The target is holo-[acyl-carrier-protein] synthase from Eubacteriales, an enzyme that attaches a phosphopantetheine arm to acyl carrier protein. The site was a largely hydrophobic surface formed by its strands, with a lysine and a histidine from a helix alongside.

Target sequence: MIYGIGVDMVDISEFENLVKKLGKCFIEATFTKKEVELSVQHPEPIRFLAERFAVKEAVFKAIAHHTKAKTFDFRIVETLDDEARKPYVSINDSFKLIVEEAGICSIMVSLAKEKDYTIAFVIAQGA

The starting design was a helical minibinder of 65 residues: GEVSEEDKKEAEEFAKELIEAIKEKESAEEVLEALEENAEDIAKVLRVPSADEFNKALNKYLSEQ

This is the structural model for those sequences.
Amino acid sequence: MIYGIGVDMVDISEFENLVKKLGKCFIEATFTKKEVELSVQHPEPIRFLAERFAVKEAVFKAIAHHTKAKTFDFRIVETLDDEARKPYVSINDSFKLIVEEAGICSIMVSLAKEKDYTIAFVIAQGA
Amino acid sequence: GEVSEEDKKEAEEFAKELIEAIKEKESAEEVLEALEENAEDIAKVLRVPSADEFNKALNKYLSEQ
Repeated sequence: MIYGIGVDMVDISEFENLVKKLGKCFIEATFTKKEVELSVQHPEPIRFLAERFAVKEAVFKAIAHHTKAKTFDFRIVETLDDEARKPYVSINDSFKLIVEEAGICSIMVSLAKEKDYTIAFVIAQGA
Repeated sequence: GEVSEEDKKEAEEFAKELIEAIKEKESAEEVLEALEENAEDIAKVLRVPSADEFNKALNKYLSEQ
């Protein structure tokens, strides 16, 4: 059963400006070490991070009405690549507690990629 | 950004239409595909200040099924 849907759009140039203004502190506060490691392997590292930022926002929007959490650490929502290089949301120990509290058993993600922006689509499923 | 009542109403109406279109889908994969197929129209809604209202409306109409 679908418990939630989240959709978020990130303008790539606005995201790049944010990274330039806030620098390494923003990156380290927002992205996991694994996400950063993946980004430096990507031909367009800033776009890669912007896509993961959109996923973090979309996940929070998809699950917000099922959780009591009022603040979110963006690093709790971690998006990695599988063997086919498809993005997936990792259910790590920190995020597992949140998804279990919400009764969520899976998170599905997709990205629509355009020249100037990206859109993350997220579906949260429960029993 | 400032959210007009017209923009909010349009976002809510689109969210309702989208949920009605996806309620006949049999899997989460099919729902995700339907969202992707509407990406350009969704992008238009997300570009205006009513993006939060759009997400709230999606989940409101989803829960009413």

Every structure and binding outcome here came from computation, and nothing was measured.

Initially, the binder's second helix laid V31, L32, L35 and I42 across a target patch of I2, M108, F121 and I123, while L46 reached the target's V7, D8 and M9. From the third helix, N55 and N59 hydrogen-bonded to the target backbone at V7 and I5. Each candidate was made from the best design so far, called the baseline, and compared with it. Mutations always refer to the binder.

Owing to L35V, L46F and D52L, the first candidate's predicted complex weakened greatly. No reliable pose emerged, leaving only the old contacts to reason from. L35 had rested on the target's F121, L46 had covered its V7, D8 and M9, and D52 had formed a salt bridge with its K61. A shortened side chain, a bulky ring and a lost charge could each have contributed.

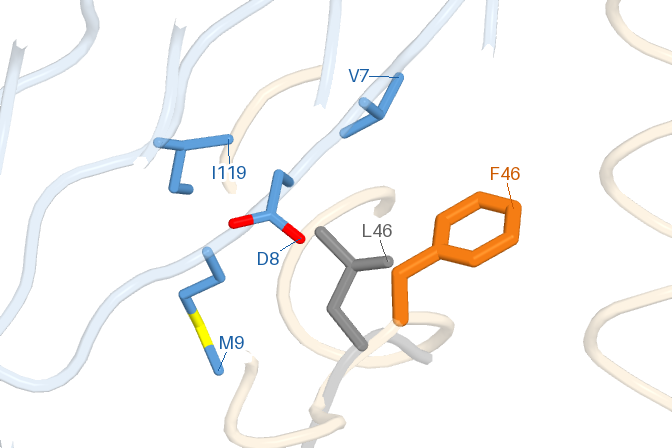
L46F beside target V7, D8, M9 and I119, with the old side chain gray, the new one orange and target residues blue. Dashes in these pictures mark polar contacts in a single prediction; the discussion ignores those that don't recur across predictions.

The consequence of A28E, E36A and A43E was roughly preserved binding in the prediction. E28 kept alanine's contacts with the target's M108 and Q125 and added a hydrogen bond to Q125. E43 reached target M9 as well as Y117, and binder R47 gained a salt bridge with target D11. However, A36 gave up the hydrogen bond to target S110 and most contact with F121. Gains and losses may have cancelled, and the baseline stayed.

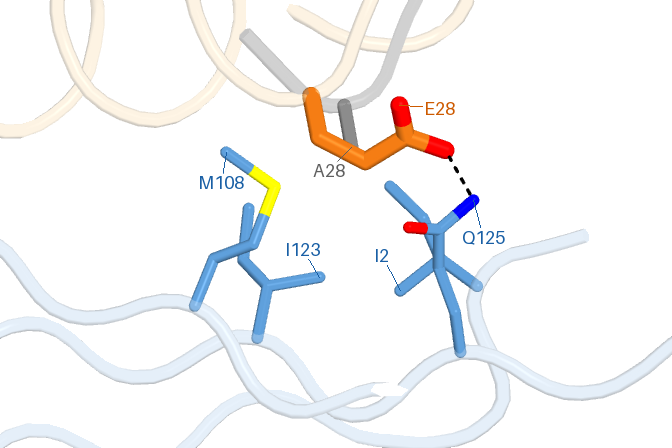
A28E with target I2, M108, I123 and Q125.

The sequence containing E36F and E40K was predicted to bind more loosely. F36 lay against the target's L111 and A112, abandoning glutamate's contacts with S110 and F121. K40, at a position previously without steady contact, only grazed target E114 and Y117. Binder A39 gained packing on F121, but the new contacts apparently did not repay what was disturbed.

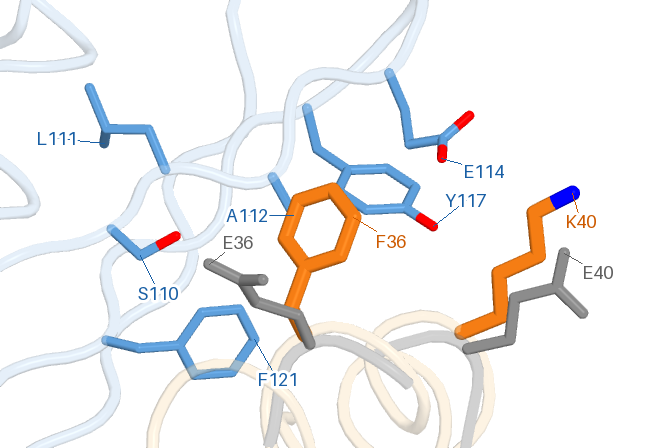
E36F and E40K with target S110, L111, A112, E114, Y117 and F121.

With L35Q, A39L and N59T in place, the binder plausibly bound far worse, the prediction yielding no dependable pose. Glutamine put a polar group where L35 had met the target's F121, and leucine added bulk where A39 had skimmed A112, I119 and F121. Threonine may have been too short to reproduce N59's hydrogen bond to the target's I5 backbone. These effects could not be separated.

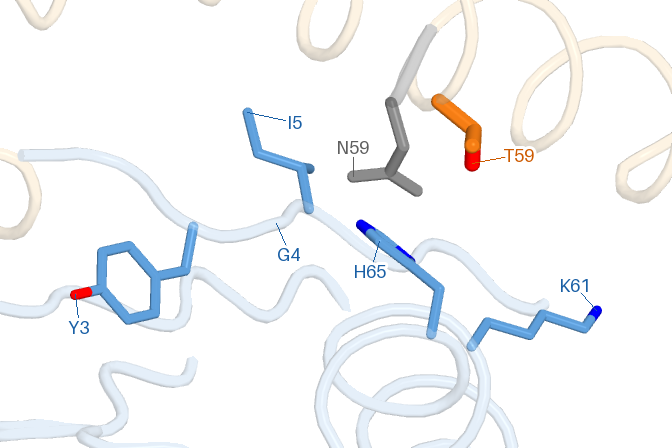
N59T with target Y3, G4, I5, K61 and H65.

A28Q, E29L and I42H were evaluated together, and the computed call was strongly unfavorable. The binder could not be placed with confidence. A28 and E29 had both touched the target's M108, and I42 had packed on its F121. Since position 28 had earlier accepted the similarly sized glutamate, suspicion fell more on the other mutations, particularly the polar histidine at a hydrophobic contact.

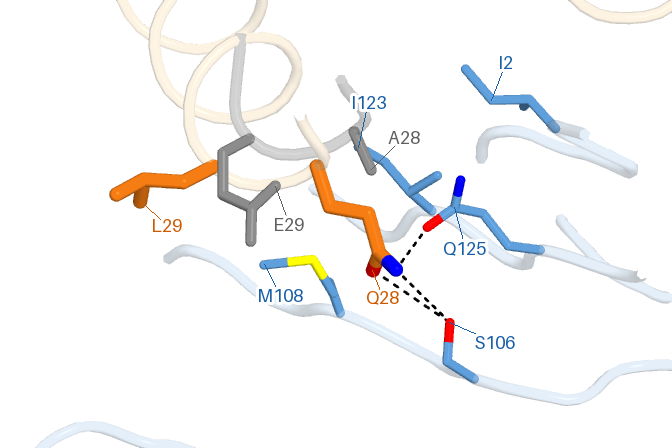
A28Q and E29L with target I2, S106, M108, I123 and Q125.

Owing to E36Q, A43M and L62Y, the modelled complex weakened sharply and had no trustworthy arrangement. E36 had bonded to the target's S110, A43 had touched its Y117, and L62 had fitted against its I2, G4 and I5. Glutamine can still form hydrogen bonds, whereas tyrosine's ring may have been awkward against the flat surface at G4, though it was never tested alone.

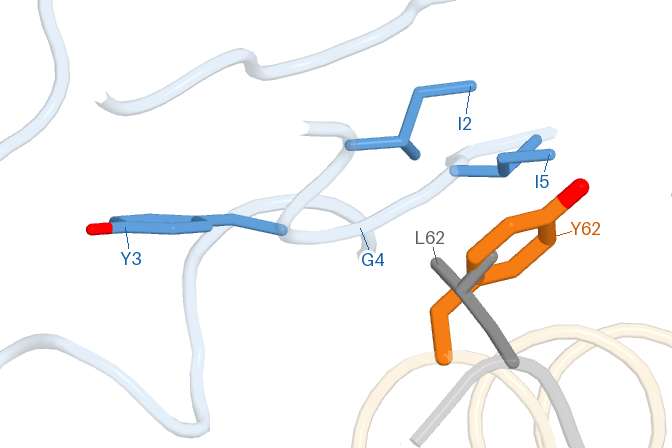
L62Y with target I2, Y3, G4 and I5.

The consequence of V31A and L32I was strengthened predicted binding. A31 largely withdrew from the target's I2 and I123, while I32 kept leucine's contacts with M108, S110, F121 and I123 and added V109. Elsewhere, binder I22 gained packing on target I5, and binder A39 on F121. Trimming one side chain may thus have let others settle closer. This candidate became the baseline, carrying both mutations forward.

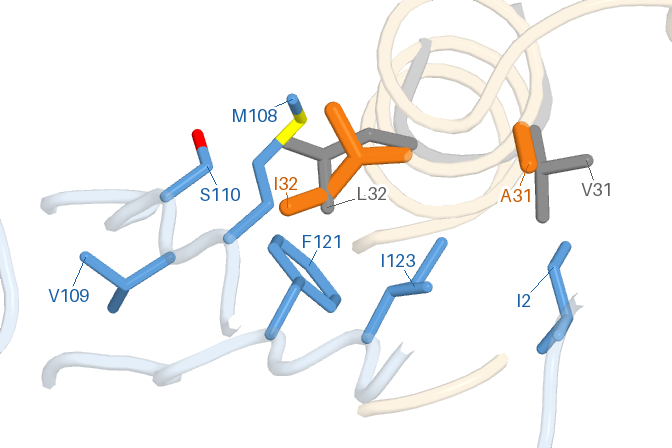
V31A and L32I with target I2, M108, V109, S110, F121 and I123.

The sequence containing L58I and K60E was predicted to bind much more loosely. L58 had only brushed the target's I5 and V7, whereas I58 packed on I5, and position 60 had no steady target contact in either form. These contacts did not explain the drop. Isoleucine branches close to the backbone and suits helices less well than leucine, so the cost may have arisen within the binder.

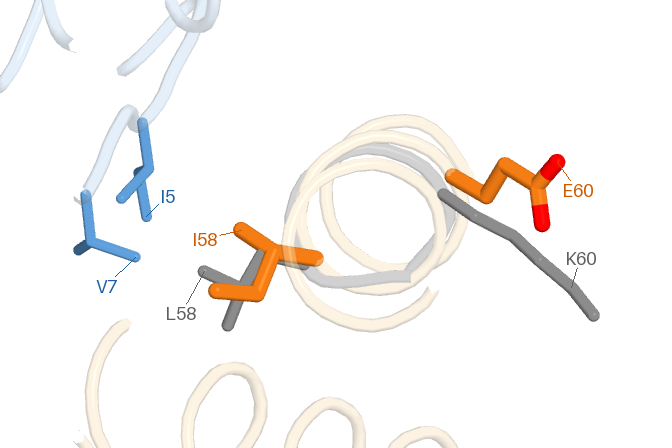
L58I and K60E with target I5 and V7.

With A31V and L58I in place, the binder plausibly bound far worse, according to the model. V31 regained its packing on the target's I2 and I123, and I58 again met I5, but binder I22 lost its contact with I5. That fitted the idea that valine at 31 held I22 away. L58I was also a suspect, being shared by two poor candidates, so the baseline kept A31 and L58.

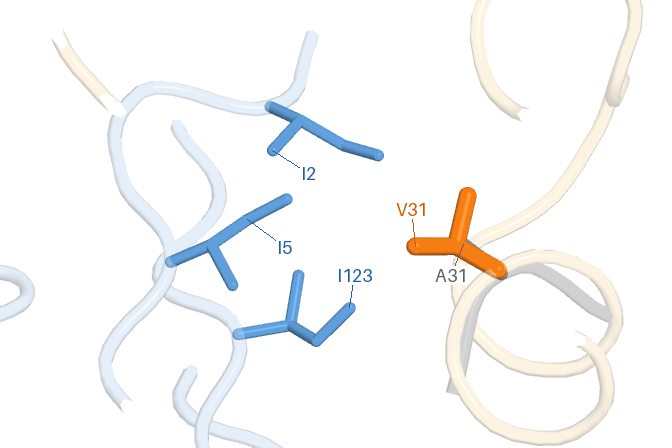
A31V with target I2, I5 and I123.

I32L, A43G and S50G were evaluated together, and the computed call was favorable. Restoring L32 gave up target V109 but kept M108, S110, F121 and I123, so the isoleucine was evidently dispensable. G43 left target Y117 and only skimmed M9 and I119, while G50, in a loop, made no steady target contact, like the serine before it. Binder N55 gained packing on target V7. The glycines may have eased the seating of the helices, although no single mutation could be credited. This became the baseline, with A31, L32, G43 and G50.

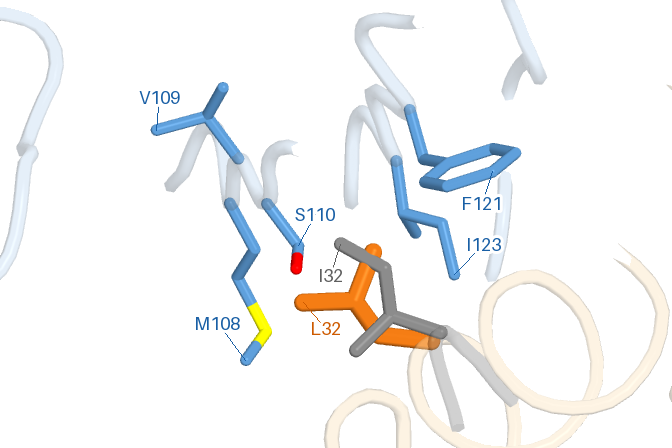
I32L with target M108, V109, S110, F121 and I123.

Owing to A39S and R47M, the predicted complex weakened. S39 still touched the target's F121, and M47 still lay on its M9 and Y117. The changes appeared elsewhere: binder I42 and N55 both lost packing on target V7, although N55 gained a hydrogen bond to the I5 backbone. A small shift in seating seemed to have cost more than that bond returned.

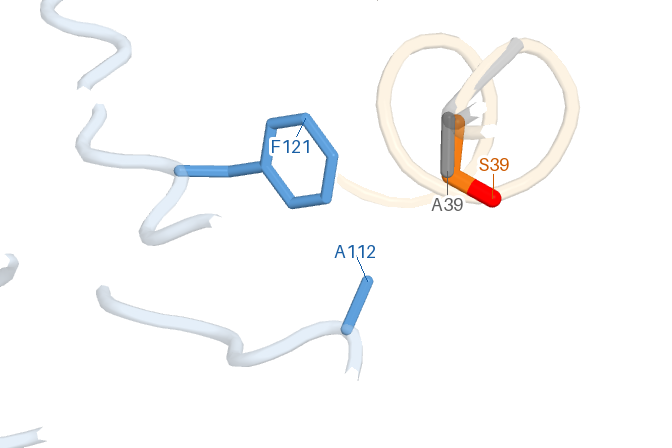
A39S with target A112 and F121.

The consequence of E12I and A39V was weakened binding in the model. Position 12 remained without steady target contact, and V39 packed on the target's F121 as alanine had. Again N55 gained the bond to the target's I5 backbone while it and I42 lost packing on V7, and binder L46 also left target D8. Similar shifts with serine and valine suggested that alanine fitted position 39 best, though both came with other mutations.

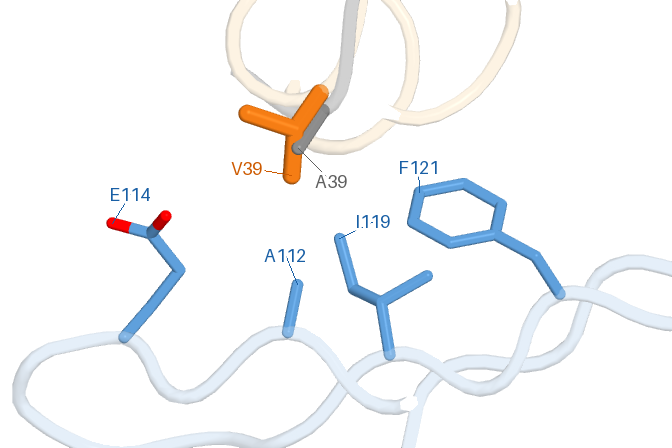
A39V with target A112, E114, I119 and F121.

The sequence containing L35Y and D52S was expected to bind far more loosely, and no convincing pose was found. In this baseline, L35 sat among the target's I5, F121 and I123, while D52 made only marginal contact with its K61. Serine therefore had little direct interaction to lose, making tyrosine's large, polar-tipped ring in a hydrophobic hollow the likelier problem.

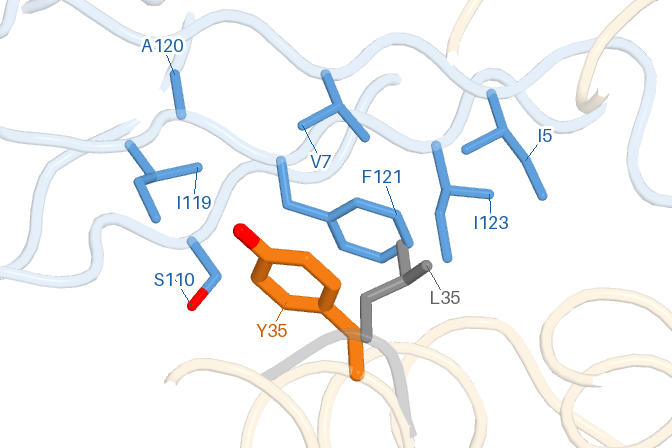
L35Y with target I5, V7, S110, I119, A120, F121 and I123.

With A15K and L35M in place, the binder plausibly bound much worse, and its predicted position was again uncertain. Methionine is hydrophobic, but its flexible, unbranched chain may not have matched leucine's fit among the target's I5, F121 and I123. A15 had no steady target contact, though a lysine there could have disturbed packing between the binder's own helices.

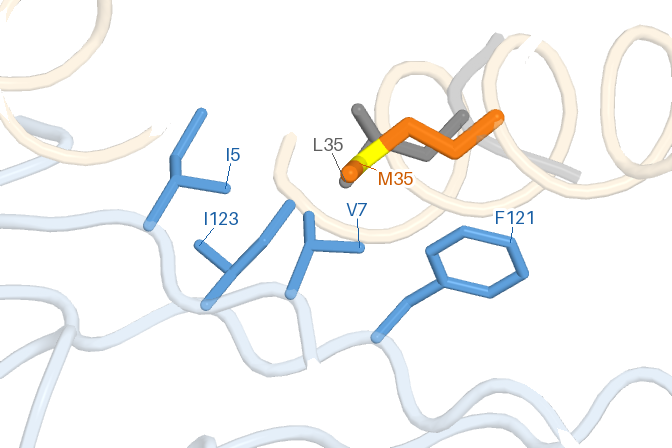
L35M with target I5, V7, F121 and I123.

I22K and L58D were evaluated together, and the computed call was strongly unfavorable. No credible complex formed in the model. I22 had packed on the target's I5, and L58 by now packed on its V7. Both mutations put charges at hydrophobic contacts, where shedding water is costly without a polar partner, so either could have been responsible.

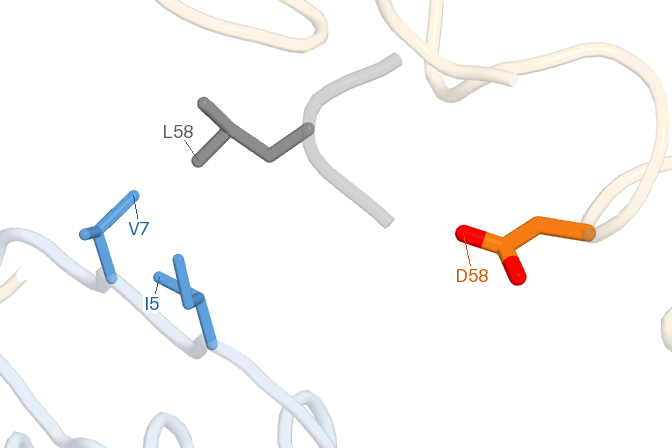
L58D with target I5 and V7, the variant laid onto the earlier design's pose.

Owing to G43H and L58F, the predicted complex weakened greatly, with no well-defined pose. Histidine added a ring where G43 had lain near the target's M9 and I119, and phenylalanine enlarged the side chain resting on its V7. Crowding was possible at either spot, but position 43 had accepted glutamate in an earlier design, so size alone was an incomplete explanation there.

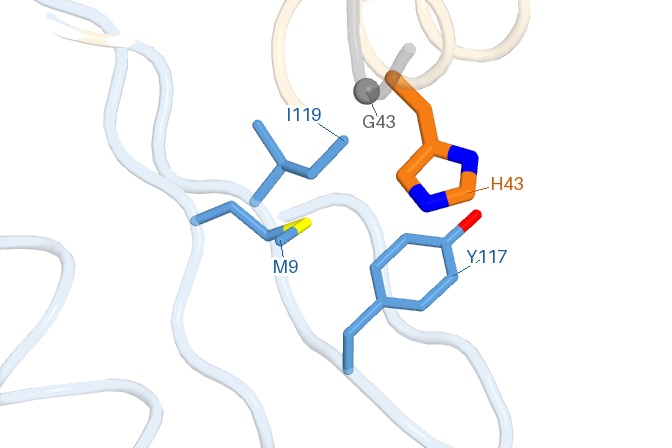
G43H with target M9, Y117 and I119.

The consequence of L62F and S63K was greatly weakened predicted binding. F62 kept leucine's contacts with the target's I2, G4 and I5 and added Y3 and H65. K63 also reached H65, where serine had made no steady contact, and binder A28 and A31 gained packing on target I123. Yet binder I42 lost target V7, and L46 lost V7 and D8. Extra bulk at one end may have levered the binder away at the other, so the baseline stayed.

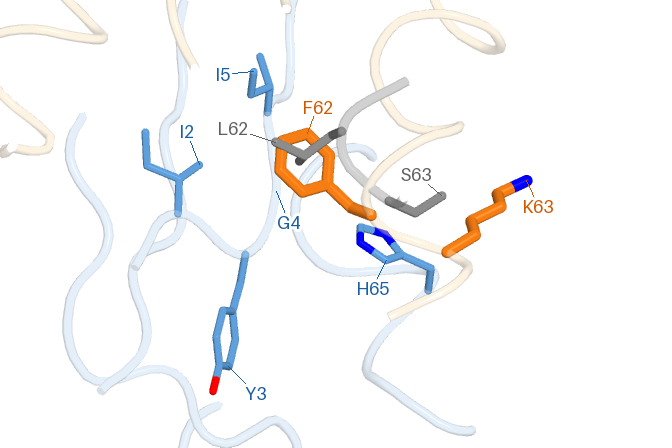
L62F and S63K with target I2, Y3, G4, I5 and H65, the old binder laid onto the new pose.

The best design overall was the candidate made with I32L, A43G and S50G. It differed from the start by V31A, A43G and S50G, had a confidently modelled interface, and was predicted to bind far better.

Final sequence: GEVSEEDKKEAEEFAKELIEAIKEKESAEEALEALEENAEDIGKVLRVPGADEFNKALNKYLSEQ

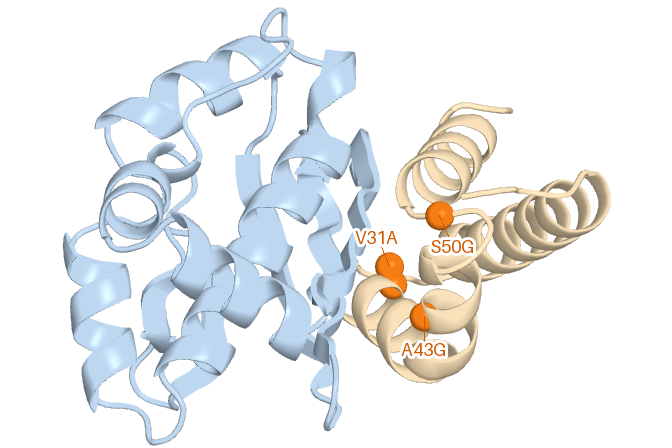
The whole final complex, with the target pale blue, the binder pale orange and side chains differing from the start as orange spheres.

For this target, the predictions favored closely fitting aliphatic side chains along the strands. Binder L32 and L35 covered the target's F121 and I123, I22 and L62 met its I5, and I42, L46 and L58 gathered around its V7, joined by the aromatic F54. Polar residues supplied specific anchors: N55 and N59 bonded to the target backbone at V7 and I5, and E36 to S110, although that bond was lost in one candidate without net cost. Small residues were favored at 31, 39 and 43.

The predictions argued against replacing leucine at 35, 58 or 62, against putting charges on the hydrophobic contacts, and against rings at 43 or 46, with the caution that every such mutation came in company. They favored keeping the binder seated around the target's V7, even where a larger side chain offered new contacts elsewhere.